# A helical minibinder for a YCII-related domain

A methionine lies on a helix of the target, a YCII-related domain-containing protein from Alphaproteobacteria. With a neighbouring alanine and leucine, it forms a nonpolar patch bordered by charged side chains. A 93-residue minibinder faces this surface with its second and third helices.

Target sequence: MYYAILAYHEEGVVESWSKEEDAALMTELLEVNDRLVAEKSLGPAARLGPPQGAVTLRGKGAGLVIDGPFAETKEQLLGFYVVDFPTLDAAVAAARDLRRVNPTAVYEIRPISLYLPGAPLSSGEGG

Starting binder sequence: SKEAERIAKKLAKQVKKAYRKIMKMIKDGKKVKDVKKELKKLRALIIAFYVYSDDFQEFNTLMSMYNAAIFAEIAYAKRRRAAGIDDGGGPNN

Co-folded model of the target and the binder:
């Protein structure tokens, strides 16, 4: 079963990290990711840029582009992981490993009902 | 800053060189534990690039190379174990 693990932080928490703190955290997070890859449990994962860089397209017809994320919330989406586990409890256990190294994060774990991996997004193909 | 951009460009070149070194080590039949050690160095170089650069496109390119190196090492370690070669470096390292 595929699950999305959605990572949230309160606004300002990530911005409060020094470069050294962020780099140390990223090192530990990548070690968790590497273990999940070795277990064949981790698909695509990404960290999003800050919400101040977001735009929202909504409204009738082709829509209107509005600055900012779709909703102003205390906890803002920072990133996601796509994982393959036999049960929700196993996906939660993986999220606990992520939270152990990133304890200010809140993780939402949701079953994926439709997964389309699409084409590889690497610009390095052919180059 | 211009200095940070210079450092980031140098780090990106070092990442690419380290990636090629890892692939050559695998081709040359080096110990799995030595390949894993070079993977940790590759990761450290990419994290250093992240500290000095806001170029997300280049960072994602470097992370893609890291990801490819990880999969190459996993496949290599599996082949070595299947051949009965004890190289050290357990399945999660």
């Amino acid at each position: 079963m595929y699950y999305a693990i959605l990572a949230y932080h309160e606004e300002g928490v990530v911005e409060s990290w020094s470069k050294e703190e962020d780099a140390a955290l990223m090192t530990e997070l990548l070690e968790v990711n590497d273990r999940l890859v070795a277990e064949k449990s981790l698909g695509p994962a990404a960290r999003l840029g800050p919400p101040q860089g977001a735009v929202t397209l909504r409204g009738k017809g082709a829509g209107l582009v509005i600055d900012g994320p779709f909703a102003e919330t205390k906890e803002q989406l920072l990133g996601f992981y796509v994982v393959d586990f036999p049960t929700l409890d196993a996906a939660v256990a993986a999220a606990r490993d992520l939270r152990r190294v990133n304890p200010t994060a809140v993780y939402e774990i949701r079953p994926i009902s439709l997964y389309l991996p699409g084409a590889p997004l690497s610009s390095g193909e052919g180059g | 800053s211009k200095e940070a951009e210079r450092i980031a460009k140098k780090l990106a070149k070092q990442v690419k060189k380290a990636y090629r070194k890892i692939m050559k080590m695998i081709k040359d039949g080096k110990k799995v534990k030595d390949v894993k050690k070079e993977l940790k160095k590759l990761r450290a170089l990419i994290i250093a690039f992240y500290v000095y650069s806001d170029d997300f496109q280049e960072f994602n390119t470097l992370m893609s190379m890291y990801n490819a190196a990880i999969f190459a090492e996993i496949a290599y370690a599996k082949r070595r174990r299947a051949a009965g070669i004890d190289d050290g470096g357990g399945p999660n390292n």

All structures and effects on binding described here come from computed models of the complex and assessments of their interfaces, not from measurement. Each trial alters the parent sequence, meaning the best design so far, and is compared with it.

## Helix 2 and the nonpolar patch

Trial 1 changes binder Arg43 to Glu and Ile47 to Glu, and the variant is predicted to bind much more weakly. In the parent sequence, Arg43 forms salt bridges with target Glu31 and Asp34, while Ile47 rests on target Ala23, Met26 and Leu30. The variant cannot be placed reliably on the target. Charge repulsion at position 43 and a buried carboxylate at 47 are both plausible causes.

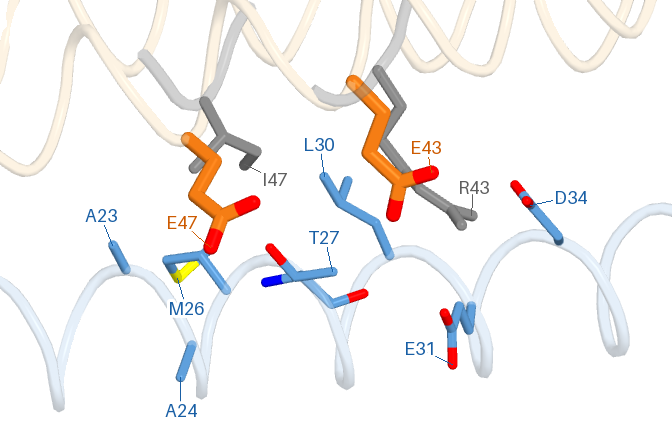
Arg43 to Glu and Ile47 to Glu, with old side chains in gray, new ones in orange, and target residues including Met26, Leu30, Glu31 and Asp34 in blue. In every panel, a dashed line is a polar contact in that particular model; the discussion ignores those that don't recur across predictions.

Trial 2 changes Ile47 to Met and Lys78 to Glu, a pair expected to enhance affinity greatly. Flexible Met47 keeps the contacts with target Ala23 and Met26 but gives up Leu30. On helix 3, Glu78 forms a salt bridge with target Lys40, where two positive charges previously sat close together. Binder Tyr50 also trades a hydrogen bond with target Arg47 for a backbone hydrogen bond with Lys19. Either change may supply the gain, and both enter the parent sequence.

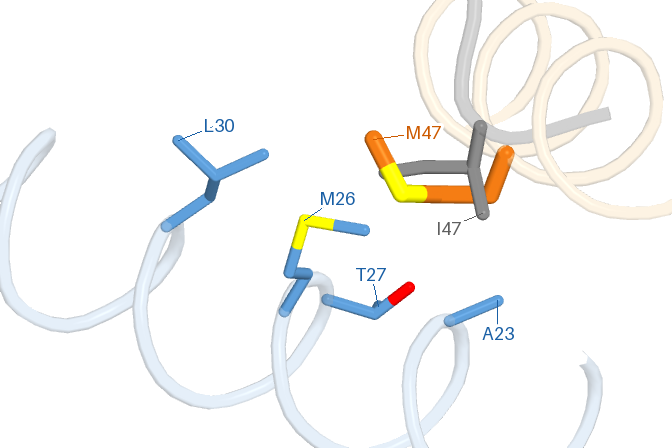
Ile47 to Met beside target Ala23, Met26, Thr27 and Leu30.

In trial 3, Val51 to Asp and Asn93 to Tyr are predicted to diminish binding sharply. Val51 lies against target Glu20, whereas Asp51 only grazes that area, and binder Arg43 and Tyr50 lose some packing. Loop position 93 makes no lasting contact in either form, so the likelier cause is the acid placed beside Glu20.

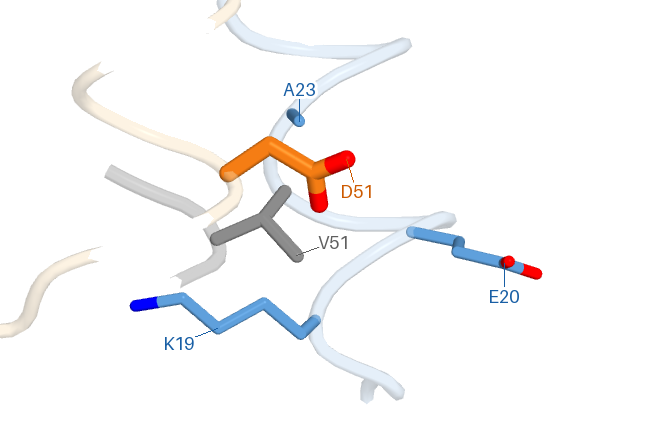
Val51 to Asp near target Lys19, Glu20 and Ala23.

Trial 4 combines Met47 to Lys with Val51 to Tyr and is predicted to destabilize the complex severely. The original residues cover target Ala23, Met26 and Glu20, but the variant has no dependable binding arrangement. Lysine may bring charge onto the nonpolar patch, and tyrosine may be too bulky for the valine's place.

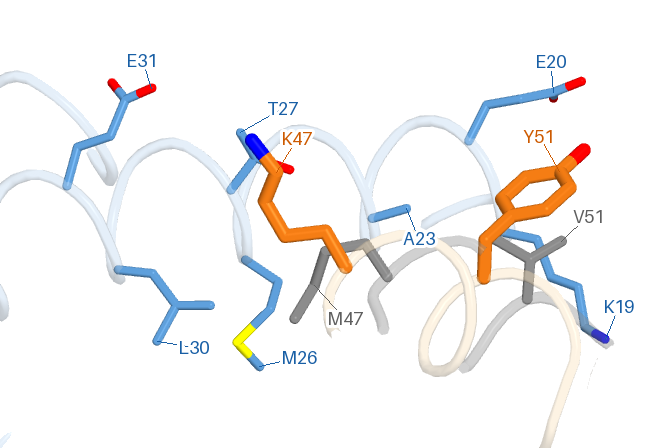
Met47 to Lys and Val51 to Tyr, with target Lys19, Glu20, Ala23 and Met26.

## Around target Asp34 and Val37

In trial 5, Tyr66 to Asn and Glu78 to Trp are expected to reduce affinity. Tyr66 lies against target Asp34 and hydrogen bonds to it, while Glu78 pairs with target Lys40. Neither replacement holds a steady contact, and binder Arg43 also loses its bridge to Glu31. Several polar links disappear together, so their separate costs are unknown.

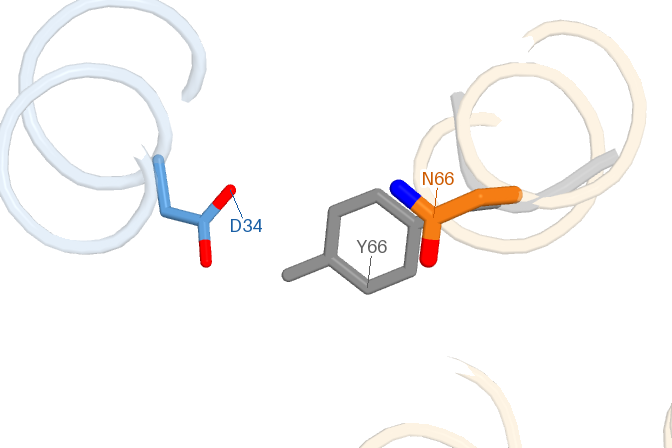
Tyr66 to Asn beside target Asp34.

Trial 6 changes Ile70 to Leu on helix 3, and predicted binding stays about the same. Leucine keeps the contact with target Asp34 and adds Val37, while binder Arg43 loses touch with target Thr27. The two isomers seem similarly suitable here, and the parent sequence keeps Ile70.

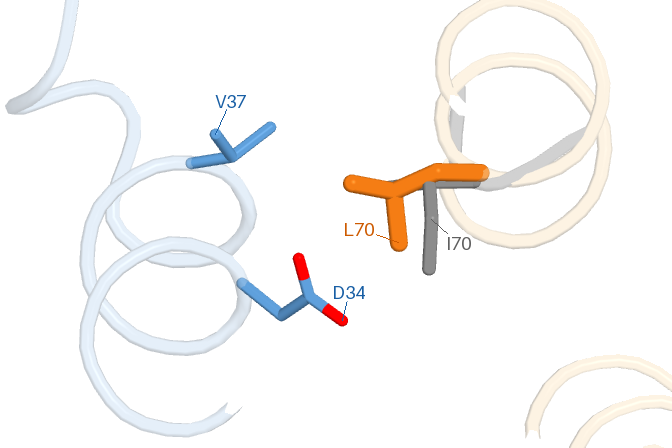
Ile70 to Leu facing target Asp34 and Val37.

With Arg43 to Lys and Met47 to Leu, the trial 7 variant is predicted to bind more weakly. Lysine retains target Leu30 and the bridge to Asp34, but loses Thr27 and Glu31. Leucine shifts the packing at position 47 from target Ala23 toward Thr27 and Leu30. The lost salt bridge, the shifted packing or both could be responsible.

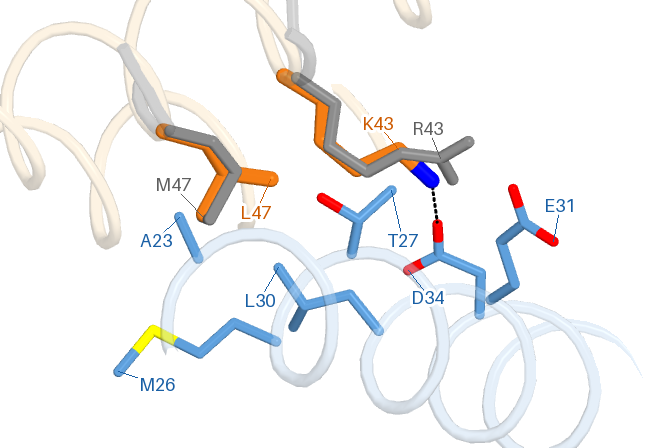
Arg43 to Lys and Met47 to Leu, with target Ala23, Met26, Leu30, Glu31 and Asp34.

Trial 8 pairs Ile70 to Leu with Phe71 to Asn and is predicted to boost binding. Leu70 again reaches target Asp34 and Val37, while Asn71 only brushes the valine on which phenylalanine rested. Because Leu70 alone makes little difference, the gain appears to come from Asn71 or from the combination, although the contacts do not explain it. Both changes are carried forward.

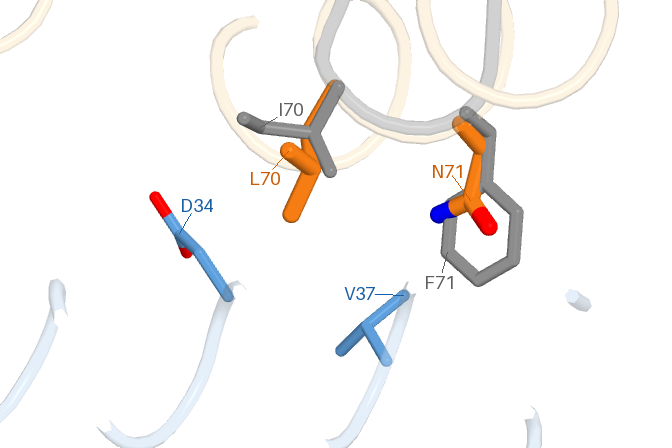
Ile70 to Leu and Phe71 to Asn near target Asp34 and Val37.

Trial 9 changes Tyr66 to Asn and Leu70 to Ile, which is predicted to destabilize the complex. The hydrogen bond from position 66 to target Asp34 disappears, and Ile70 scarcely reaches Asp34 or Val37. Both variants with Asn66 fare worse, suggesting that asparagine is too short for this position, though neither tests it alone.

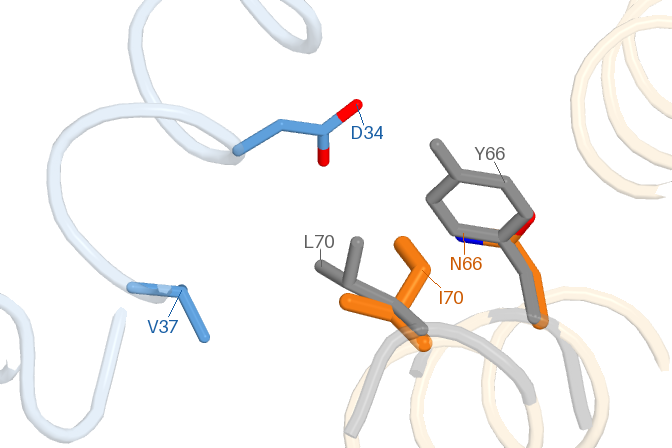
Tyr66 to Asn and Leu70 to Ile, with target Asp34 and Val37.

## The central interface and the start of helix 3

In trial 10, Met47 to Leu and Phe59 to Asp are expected to reduce affinity greatly. Leu47 again exchanges target Ala23 for Thr27 and Leu30. Phe59 covers target Met26 from helix 3, but aspartate makes no persistent contact. Removing a nonpolar partner of the methionine probably hurts, and Leu47 may add to the loss.

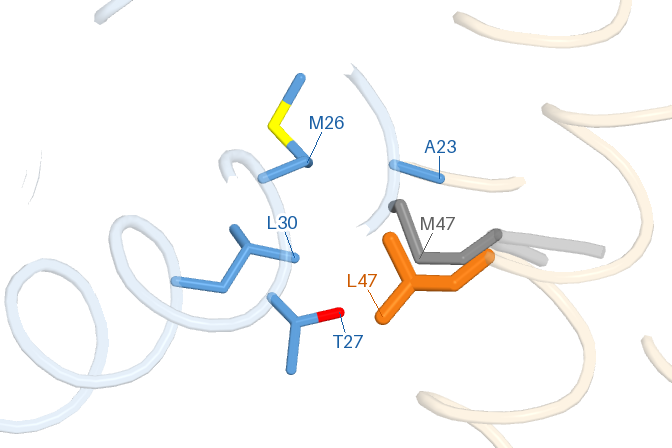
Met47 to Leu beside target Ala23, Met26, Thr27 and Leu30.

Trial 11, Phe56 to Gln, leaves expected affinity essentially unchanged. Neither side chain at this helix 3 position steadily touches the target, which probably explains why a polar residue can replace the ring. The change is not kept.

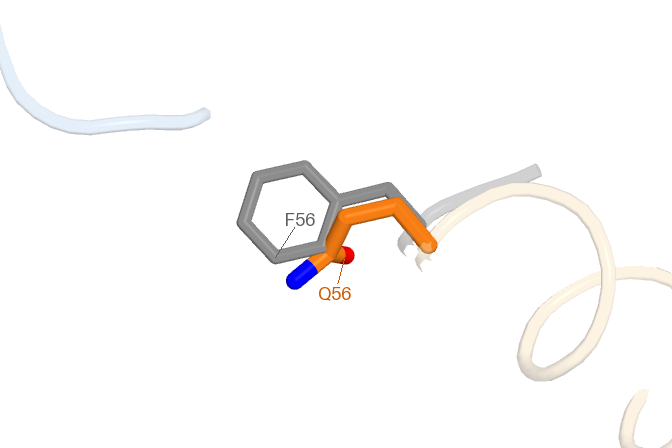
Phe56 to Gln, with no target residue near enough to be drawn.

Trial 12 changes Arg43 to Lys alone, and the variant is predicted to bind about as tightly as the parent sequence. Lysine preserves the packing against target Leu30 and the bridges to Glu31 and Asp34, so either positive side chain seems to serve. This points toward Leu47 or the combination as the problem in trial 7, although the parent sequence has since changed. Arg43 stays.

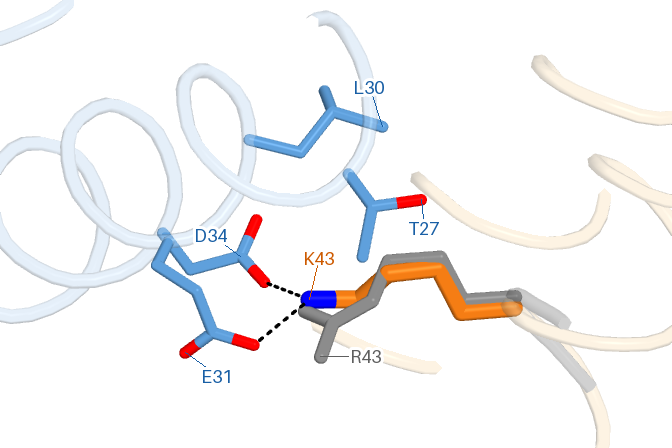
Arg43 to Lys among target Thr27, Leu30, Glu31 and Asp34.

In trial 13, Thr61 to Gly has little effect on predicted binding. Position 61 has no stable target contact before or after, though binder Gln57 gains a hydrogen bond to the backbone of target Ser123. Glycine generally makes helices less stable, which might offset that bond. The parent sequence retains threonine.

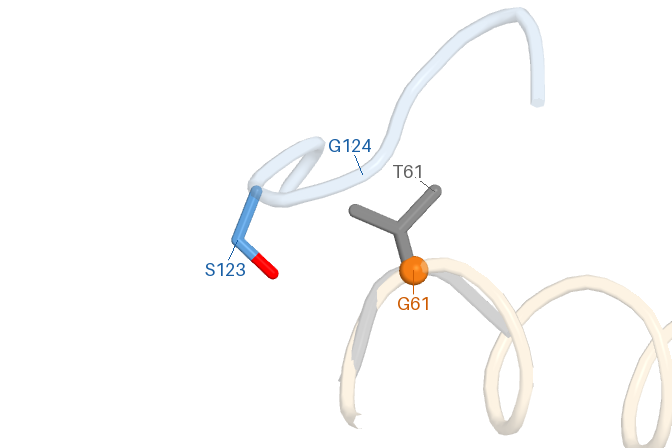
Thr61 to Gly near target Ser123 and Gly124.

## The end of helix 2

Trial 14 changes Tyr50 to Val and is predicted to diminish binding. Tyrosine spreads over target Lys19, Asp22, Ala23 and Met26, with a hydrogen bond to Asp22 and a backbone hydrogen bond to Lys19. Valine reaches only Met26. Binder Ser53 also loses its bond to Lys19, and Phe59 leaves Met26, so the large ring may help to seat its neighbours.

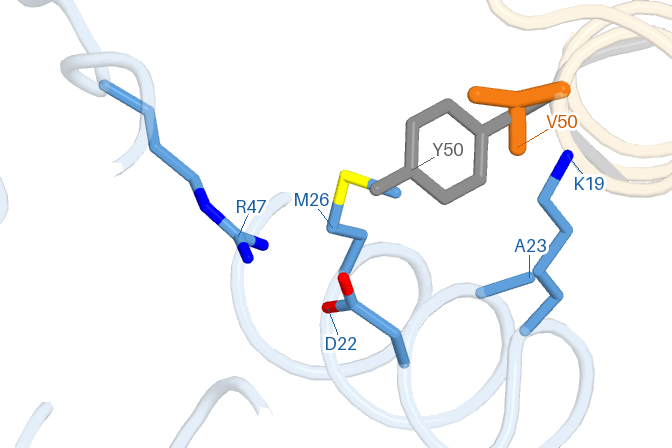
Tyr50 to Val, with target Lys19, Asp22, Ala23 and Met26.

The trial 15 variant, with Tyr50 to Asn and Ile74 to Trp, is predicted to bind far more weakly. In the parent sequence, Tyr50 covers one end of the site and Ile74 meets target Val37 and Ala38 at the other. No reliable complex emerges for the variant. Losing the ring probably contributes, as with valine, and tryptophan may crowd the far end.

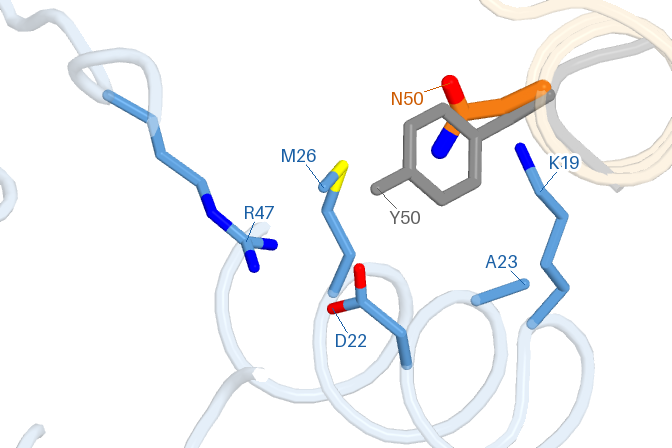
Tyr50 to Asn beside target Lys19, Asp22, Ala23 and Met26.

Trial 16 makes the changes Tyr50 to Phe and Glu78 to Arg, with no clear shift in expected affinity. Phenylalanine keeps all of tyrosine's contacts except the hydrogen bond to target Asp22, suggesting that the ring matters more than the hydroxyl. Arg78 puts like charge near target Lys40, but it also lies against that residue and hydrogen bonds to the backbone of Ala38. These contacts may compensate for the lost salt bridge. Neither change is adopted.

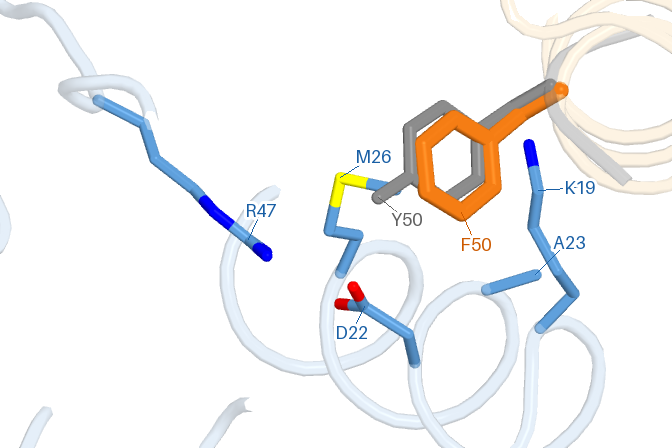
Tyr50 to Phe facing target Lys19, Asp22, Ala23 and Met26.

## The middle of the two helices

In trial 17, Ser64 to Ala and Asn67 to Ser leave the predicted stability of the complex about the same. Position 64 exchanges a glancing contact with target Glu125 for one with Ser123, and position 67 remains without a steady partner. Both positions appear to tolerate small side chains, and the parent sequence stands.

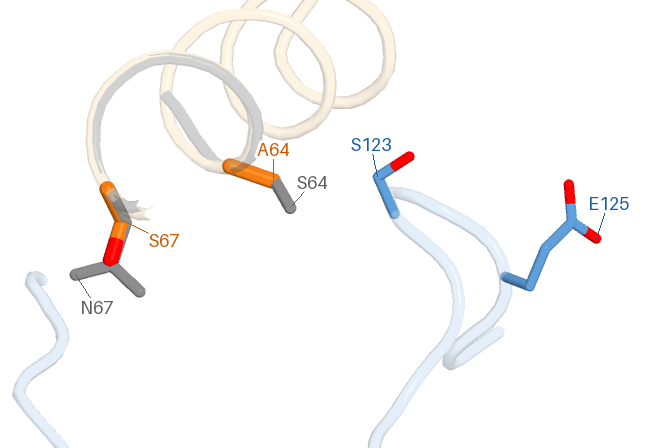
Ser64 to Ala and Asn67 to Ser near target Ser123 and Glu125.

Trial 18 changes Met47 to Phe and Asn67 to Tyr, and is predicted to destabilize the complex greatly. Phe47 adds target Thr27 and Leu30 to methionine's contacts, and Tyr67 gains a hydrogen bond to Asp34, but binder Phe59 loses target Met26. The contacts alone do not account for so large a loss. One or both new rings may disturb how the helices sit on the target.

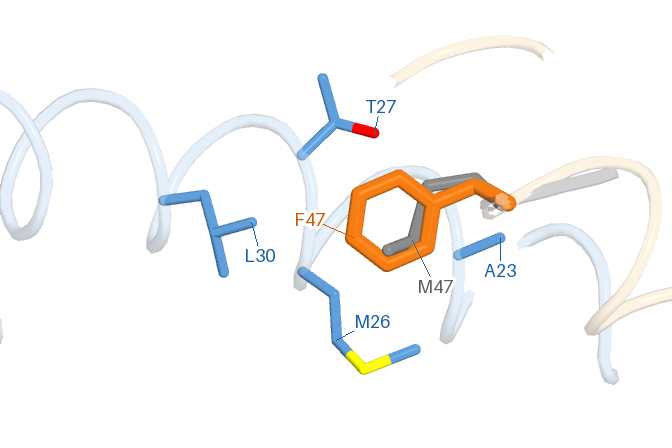
Met47 to Phe, with target Ala23, Met26, Thr27 and Leu30.

Trial 19 changes Leu39 to Arg on helix 2 and is expected to enhance affinity. Leucine has no steady contact with the target, whereas the longer, positive arginine forms a salt bridge with Asp34. One turn along the helix, binder Arg43 regains its contact with target Thr27. Better charge pairing with the acidic surface is the likely reason, and Arg39 joins the parent sequence.

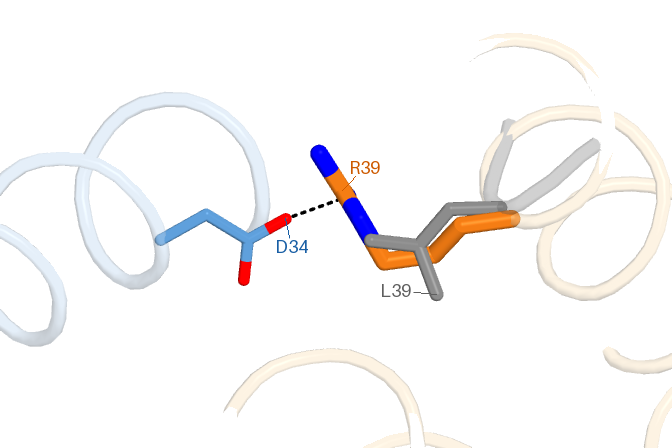
Leu39 to Arg beside target Asp34.

## The whole interface

The best design overall carries Leu39 to Arg, Ile47 to Met, Ile70 to Leu, Phe71 to Asn and Lys78 to Glu. It is predicted to bind much more tightly than the starting binder, and its interface is modelled with confidence.

Final binder sequence: SKEAERIAKKLAKQVKKAYRKIMKMIKDGKKVKDVKKERKKLRALIMAFYVYSDDFQEFNTLMSMYNAALNAEIAYAERRRAAGIDDGGGPNN

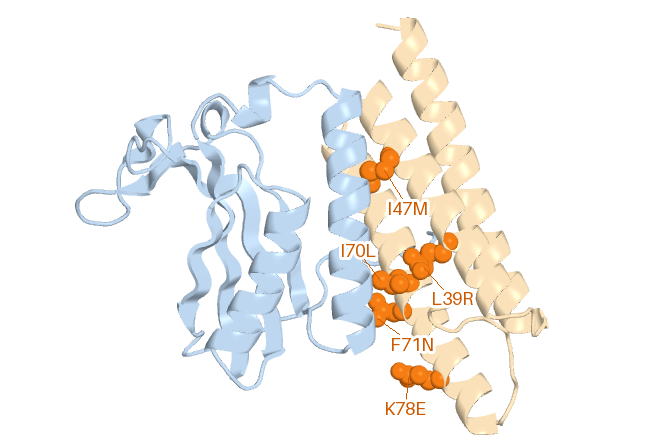
The final complex, with the target in pale blue, the binder in pale orange and side chains that differ from the start as orange spheres.

The predictions favor a binder that surrounds target Met26 with nonpolar side chains: a flexible methionine at 47, an aromatic ring at 50 and phenylalanine at 59. Beside this patch, target Glu31 and Asp34 are best met by positive charge, with arginine at binder position 39 and arginine or lysine at 43. Along helix 3, the favored arrangement has Tyr66 bonding to target Asp34, Leu70 and Ile74 covering Val37, and Asn71 alongside. Binder Glu78 pairs with target Lys40, although arginine appears tolerable at that position.

The predictions disfavor a small side chain at 50. On the less certain evidence of paired changes, they also argue against acids at 43, 51 or 59, any charge at 47, a short residue at 66, and bulky rings at 47, 51, 67, 74 or 78. Across this surface, matching shape and charge appears to matter more than simply adding contacts.